# Mutants of an antibody Fv designed against PF0239

The target is UPF0147 protein PF0239 from Pyrococcus furiosus.

Target sequence: MIVEVVVMTNIEERINQIIQVLREQVVQDTAVPRNIRRAAEQAIEALQNKEKEPAVRAADAIAILEEISEDPNMPLHTRTIIWEVLGALEQIK

Starting Fv, numbered sequentially along each chain: VH: QVQLVQSGAEVKKPGASVKVSCKAFGYTSTKYLIHWVRQAPGQGLEWVGWIYMGYGLTNYAQKFQGRVTMTRDTSISTAYMELSRLRSDDTAVYYCARHSLRYRGRFIWGQGTMVTVSS VL: DIQMTQSPSSVSASVGDRVTIACRASESSIALLNWYQQRPGKAPQLLIYADSNLQSGVPSRFSGSGSGTDFTLTINSLQPEDFATYYCQQDPFGVLTFGGGTKLEIK

Co-folded model of the target and the binder:
Amino acid sequence: MIVEVVVMTNIEERINQIIQVLREQVVQDTAVPRNIRRAAEQAIEALQNKEKEPAVRAADAIAILEEISEDPNMPLHTRTIIWEVLGALEQIK
Amino acid sequence: QVQLVQSGAEVKKPGASVKVSCKAFGYTSTKYLIHWVRQAPGQGLEWVGWIYMGYGLTNYAQKFQGRVTMTRDTSISTAYMELSRLRSDDTAVYYCARHSLRYRGRFIWGQGTMVTVSS
Amino acid sequence: DIQMTQSPSSVSASVGDRVTIACRASESSIALLNWYQQRPGKAPQLLIYADSNLQSGVPSRFSGSGSGTDFTLTINSLQPEDFATYYCQQDPFGVLTFGGGTKLEIK
């Protein structure tokens, strides 16, 4: 029980870090095109769905973010943020 | 099997330019970065910059801004790094490294290209 | 900008020893940490990806651990082929950031 609680706490902390990056670096950046900001919001909503296992939440967020990952209008710094987020999400099991 | 193959060693004089190529083999999309990283003799690894193969966007380390130009030819899956106004302290092995979207297998390295700058 | 501090810069050890190499990021981020082995005259080779995952073909005596700002590479039961230079690396915001390296030498 204690080990399982610590593992779940570490995974949830990691998810919260990813949410914070998406919120602060994408959603709140008005220089980012609206469709990309909306995708980041949807990814955050998927990650916050406590009715699903963390791996399922991460997979849902990955699918959302991959849809906009090729957008030519994505600013350079936003593109690297999305790639970093996708990498971090990929590690959530 | 994904593999990066770089052009051969170069010997240059100070003030010249060098252009190193990095060709990707295997099943790759254009959704990846090619990083350039150099290593002077006996030294650590130093990031030079990257190019995004899809749109040709570049990002250079501040130290190299104004001297480095990265280009690509997607029809032959090849990235290029050109470094101008060479100095003796540019002598190094120059590596390309692929940085792909999927983290597993994200970083694949070329064999390196020795660039020697001497009088 | 995130900077990686690697320690020690060199270590002398014997075959069979346990060796620990530390890597510290100047700030915490969601970037994942990789460990590379580099033998003289060769390109760096990936050992550990995403903090703790063993790359295919890498012996189980290698392990990575840590999170946040503090990461560790451990080599259990050192072998002759393990004498090389080791680098940690992160890719925050697409920038490759390397530790200064740790040279592992035979004692």

All structures and outcomes described here are computed predictions, and none has been measured.

## Heavy-chain Y55D, Y103Q and G105H with light-chain F93R

Placed in the starting design, these mutations seem favorable to predicted binding, and the mutant becomes the incumbent. Heavy-chain Asp55 trades the tyrosine's contacts with target Glu70, Pro72 and Arg79 for a salt bridge to Arg79. Heavy-chain His105 hydrogen-bonds to target Gln91, where glycine made no lasting contact.

Heavy-chain Gln103 loses packing against target Gly87 and a backbone hydrogen bond to Glu90, while light-chain Arg93 keeps only the backbone bond to target Thr80. The new polar pairs may outweigh these losses, but no mutation can be credited alone.

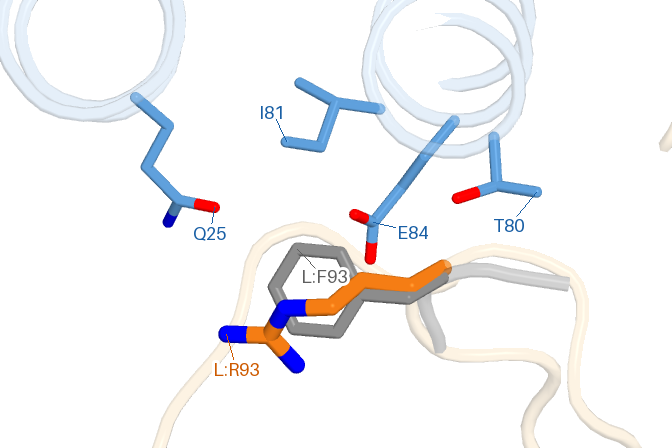
Light-chain F93R, with the old side chain in gray, the new one in orange, and target Gln25, Thr80, Ile81 and Glu84 in blue. Dashes in these pictures mark polar contacts in a single prediction; only those that persist from model to model count as bonds in the text.

## Heavy-chain H99Q with light-chain S29T

Relative to the incumbent, this pair is predicted to favor complex formation, and both mutations are carried forward. Heavy-chain residue 99 has no stable target contact before or after, and light-chain Thr29, like the serine, only grazes target Arg14 and Glu84. Heavy-chain Arg102 gains a salt bridge to target Glu90, so the benefit may be indirect, through loop positioning.

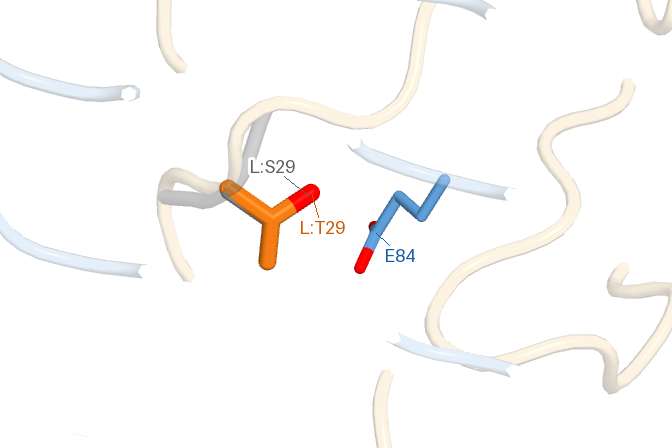
Light-chain S29T beside target Glu84.

## Heavy-chain Y52V and R104V with light-chain I30Q and N53Q

If these mutations are introduced, the Fv is expected to be a far looser partner, so the incumbent stands. The mutant cannot be placed reliably on the target, leaving only the old contacts as a guide.

In the incumbent, light-chain Ile30 lies against a largely nonpolar patch that includes target Ile18, Val21, Val85 and Ala88, where a glutamine amide would plausibly fit poorly. Heavy-chain Tyr52 and Arg104 both rest on target Trp83, which the shorter valines may not reach. Light-chain Asn53 has little contact to lose.

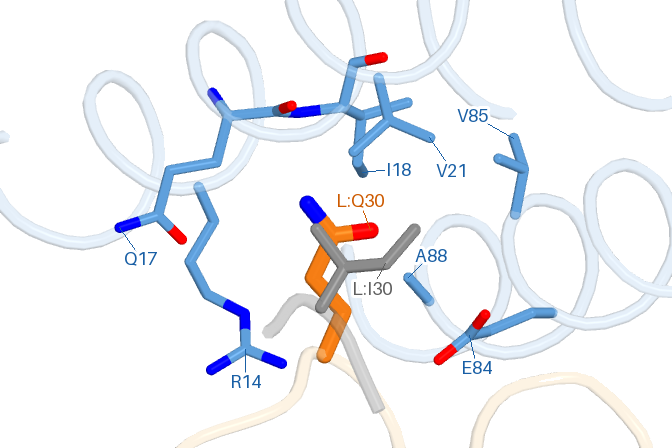
Light-chain I30Q with target Arg14, Gln17, Ile18, Val21, Glu84, Val85 and Ala88.

## Heavy-chain L57V

The prediction flags L57V as possibly neutral for affinity, and it is not adopted. The leucine in CDR-H2 contacts target Leu76 and Arg79, whereas valine, one carbon shorter, only brushes them. Heavy-chain Arg102 also loses its salt bridge to target Glu90. Neither interaction appears essential here.

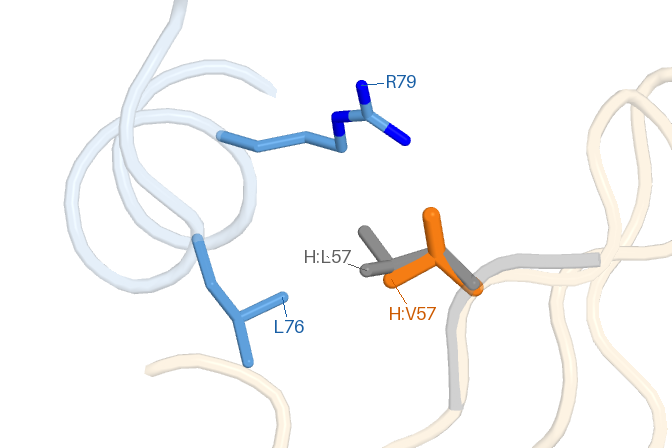
Heavy-chain L57V beside target Leu76 and Arg79.

## Heavy-chain L33V

The L33V mutant is predicted to bind more strongly than the incumbent and replaces it. Both side chains in CDR-H1 rest against target Trp83. Elsewhere, heavy-chain Gln103 gains a backbone hydrogen bond to target Glu90, and heavy-chain His105 settles against target Gly87. The smaller valine may preserve nonpolar contact with the indole while giving CDR-H3 room to seat.

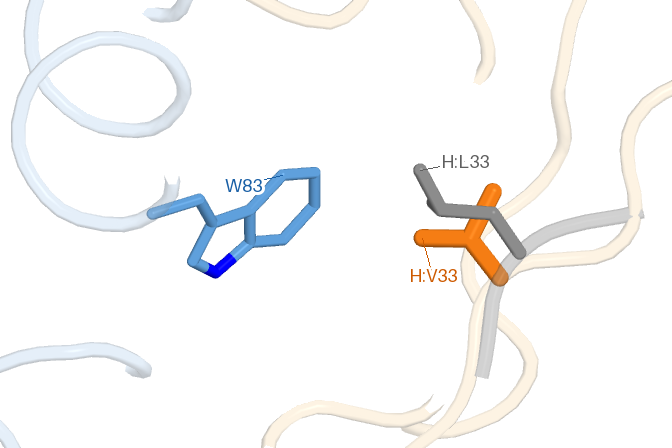
Heavy-chain L33V beside target Trp83.

## Heavy-chain G54Y, L101I and R104N with light-chain A31S

In the incumbent, this set seems unfavorable to predicted binding and is dropped. Heavy-chain Tyr54 adds contact with target Glu70, while heavy-chain Ile101 and light-chain Ser31 reproduce the earlier contacts. Heavy-chain Asn104 keeps the hydrogen bond to the backbone of target Trp83 but loses the arginine's packing against Trp83 and Gly87. That shortening may contribute, as may the lost bond between heavy-chain Gln103 and target Glu90.

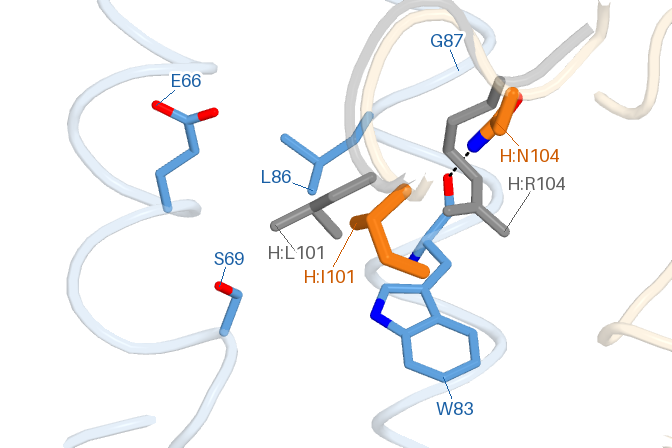
Heavy-chain R104N and L101I with target Glu66, Ser69, Trp83, Leu86 and Gly87.

## Heavy-chain R102Y, Q103T and R104W with light-chain I30W

Relative to the incumbent, these mutations strongly disfavor the modelled complex, and none is kept. Heavy-chain Tyr102 replaces salt bridges to target Glu66 and Glu90 with a hydrogen bond to Glu66. Heavy-chain Thr103 and Trp104 lose their hydrogen bonds to target Glu90 and Trp83, respectively.

Light-chain Trp30 still covers the nonpolar patch, but the backbone bonds from light-chain residues 30 and 31 to target Arg14 and Glu84 disappear. The bulky indole may displace CDR-L1, although its share of the loss is unresolved.

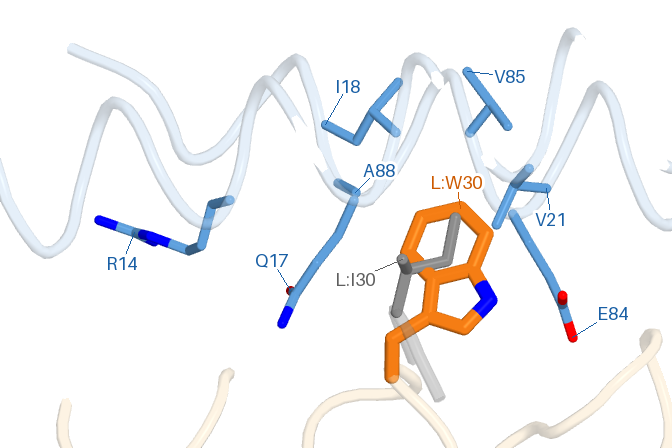
Light-chain I30W with target Arg14, Gln17, Ile18, Val21, Glu84, Val85 and Ala88.

## Heavy-chain Q99N and S100G with light-chain D91N and V95A

With these mutations built in, the target is expected to find the Fv a looser partner, and the incumbent remains. None of the original residues contacts the target steadily, and light-chain Asn91 merely skims target Glu84. Light-chain Ile30 and Ala31 nevertheless lose their backbone bonds to target Arg14 and Glu84, which suggests that some of the mutated residues support loop conformation.

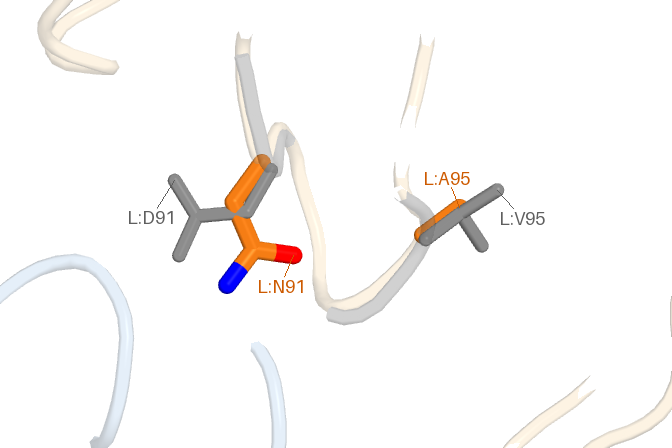
Light-chain D91N and V95A, with no target residue near enough to draw.

## Heavy-chain L57E, Q103K and R104Q with light-chain R93Y

This mutant is flagged for a large predicted loss of affinity and is set aside. Heavy-chain Glu57 puts a charge against nonpolar target Leu76 and forms no salt bridge with nearby Arg79. Heavy-chain Lys103 loses the backbone bond to target Glu90, and heavy-chain Gln104 holds target Trp83 but not Gly87. Light-chain Tyr93 gains backbone bonds to target Thr80 and Glu84 and contact with Ile81, apparently too little to compensate.

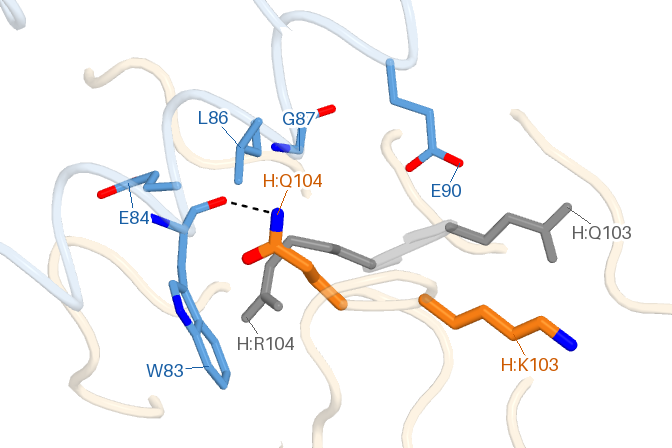
Heavy-chain R104Q and Q103K with target Trp83, Glu84, Leu86, Gly87 and Glu90.

## Heavy-chain D55Q and R102M with light-chain L32W and P92K

This mutant is expected to bind much more weakly than the incumbent, which is retained. Heavy-chain Gln55 hydrogen-bonds to target Glu70 instead of pairing with Arg79, and heavy-chain Met102 touches target Glu66 but cannot form salt bridges. Light-chain Trp32 extends its contacts from target Gln91 to Arg14, Gly87 and Ala88, while light-chain Lys92 stays peripheral. The lost charge pairs, the added bulk and the removal of a loop-stiffening proline could each contribute.

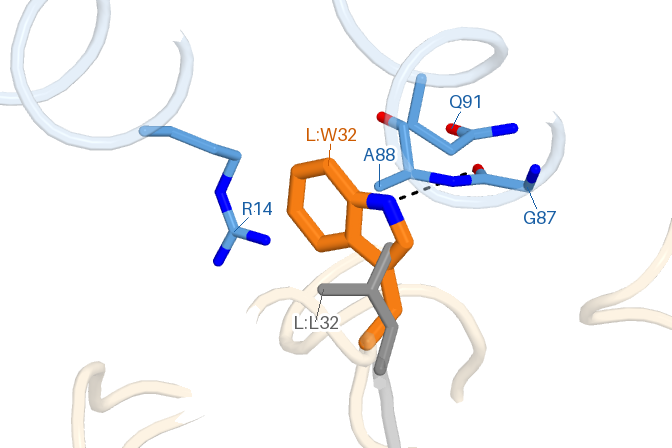
Light-chain L32W with target Arg14, Gly87, Ala88 and Gln91.

## Heavy-chain W50L and H105T

Placed in the incumbent, this pair seems inconsequential for predicted binding and is not carried forward. Heavy-chain Leu50 loses the tryptophan's contacts with target Leu76 and Trp83, and heavy-chain Thr105 no longer rests on target Gly87. New packing may offset this, as heavy-chain Tyr52 moves from target Glu70 to Arg79 and heavy-chain Leu101 reaches target Glu66 and Ser69.

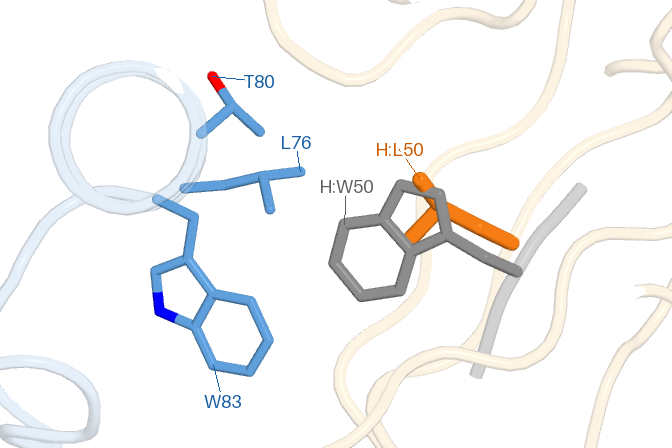
Heavy-chain W50L with target Leu76, Thr80 and Trp83.

## Heavy-chain R104Y with light-chain R93G

These mutations seem to leave modelled complex formation about unchanged, so the incumbent stays. Heavy-chain Tyr104 preserves packing against target Trp83 and Gly87, adds Glu84, and exchanges the hydrogen bond to Trp83 for a backbone bond to Glu90. Light-chain Gly93 gains backbone bonds to target Thr80 and Glu84, which require no side chain. These gains may balance the loss of the heavy-chain Arg102 salt bridges.

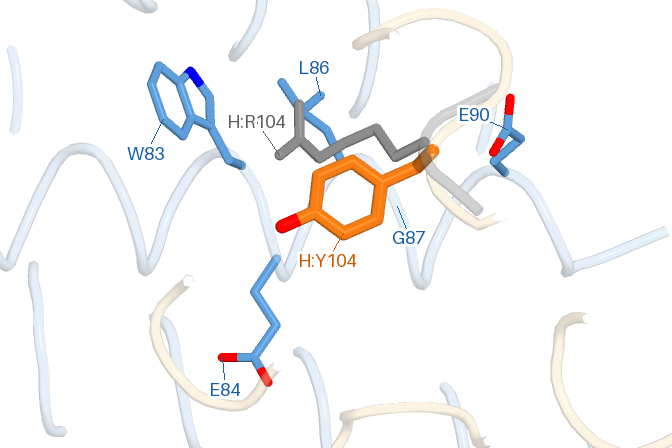
Heavy-chain R104Y with target Trp83, Glu84, Leu86, Gly87 and Glu90.

## Light-chain L32R and A50Y

If this pair is introduced, the Fv is predicted to become a looser partner, and the incumbent is kept. Light-chain Arg32 hydrogen-bonds to target Gln91, where leucine packed, but brings a positive charge close to target Arg14. Light-chain Tyr50 contacts target Gln91 as alanine did. Repulsion is a plausible cause, although heavy-chain residues 103 to 105 also lose contacts.

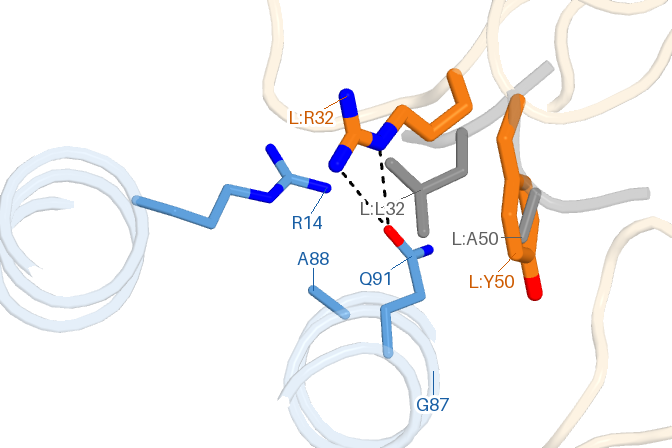
Light-chain L32R and A50Y with target Arg14, Gly87, Ala88 and Gln91.

## Heavy-chain W50I and N59Y

The prediction flags a possible affinity loss for this pair, which is not adopted. Heavy-chain Ile50 loses contact with target Leu76 and Trp83, while heavy-chain Tyr59 meets target Leu76 as asparagine did. The surrounding contacts shift just as in the neutral mutant containing W50L, so they do not explain the different outcome.

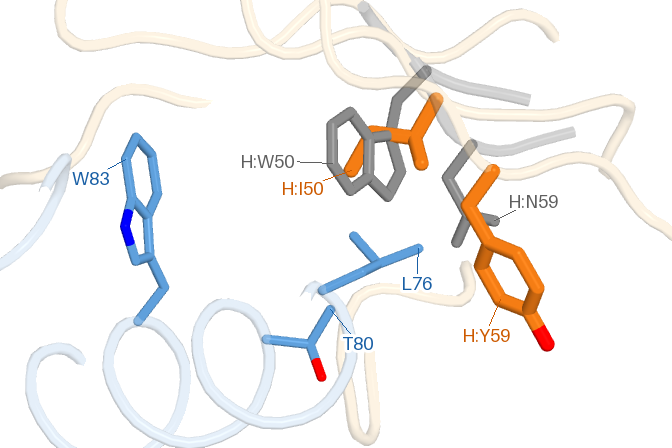
Heavy-chain W50I and N59Y with target Leu76, Thr80 and Trp83.

## Final design and target preferences

The best design is the incumbent established by heavy-chain L33V. It also carries heavy-chain Y55D, H99Q, Y103Q and G105H and light-chain S29T and F93R. It ranks far above the start, and its interface is confidently predicted.

Final sequence: VH: QVQLVQSGAEVKKPGASVKVSCKAFGYTSTKYVIHWVRQAPGQGLEWVGWIYMGDGLTNYAQKFQGRVTMTRDTSISTAYMELSRLRSDDTAVYYCARQSLRQRHRFIWGQGTMVTVSS VL: DIQMTQSPSSVSASVGDRVTIACRASESTIALLNWYQQRPGKAPQLLIYADSNLQSGVPSRFSGSGSGTDFTLTINSLQPEDFATYYCQQDPRGVLTFGGGTKLEIK

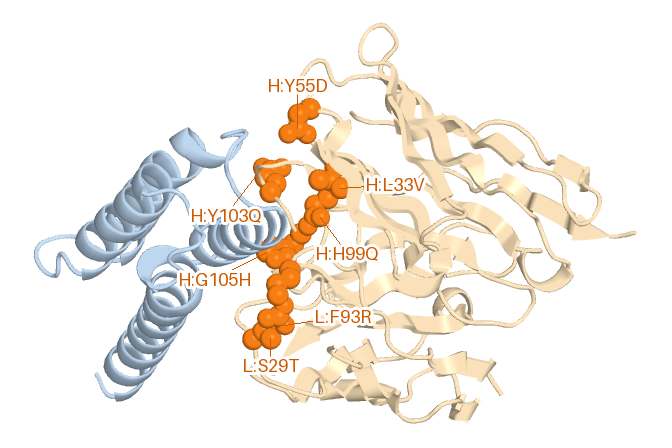
The final complex, with the target in pale blue, the Fv in pale orange and side chains that differ from the start as orange spheres.

The predictions favor surrounding target Trp83 with heavy-chain Val33, Trp50, Tyr52, Leu101 and Arg104. Valine over leucine at heavy-chain 33 is the only gain traced to a single mutation. Arginine or tyrosine appears acceptable at heavy-chain 104, whereas valine, asparagine, glutamine and tryptophan occur only in poorer combinations. Heavy-chain Trp50 can give way to leucine, at least alongside H105T, and heavy-chain Leu57 tolerates valine.

Around this core, the favored designs match the target's charges, with heavy-chain Asp55 facing target Arg79 and heavy-chain Arg102 facing target Glu66 and Glu90, although loss of the latter bridges can be tolerated. They also keep aliphatic light-chain Ile30 on target Val21, Val85 and Ala88, with the CDR-L1 backbone bonded to target Arg14 and Glu84.

On the evidence of combined mutations, the predictions argue against polar or very bulky residues at light-chain 30, positive charge or great bulk at light-chain 32 near target Arg14, and a carboxylate at heavy-chain 57 beside target Leu76. They also favor caution with CDR-H3 and CDR-L3 residues that make no target contact, since these may hold the contacting residues in place.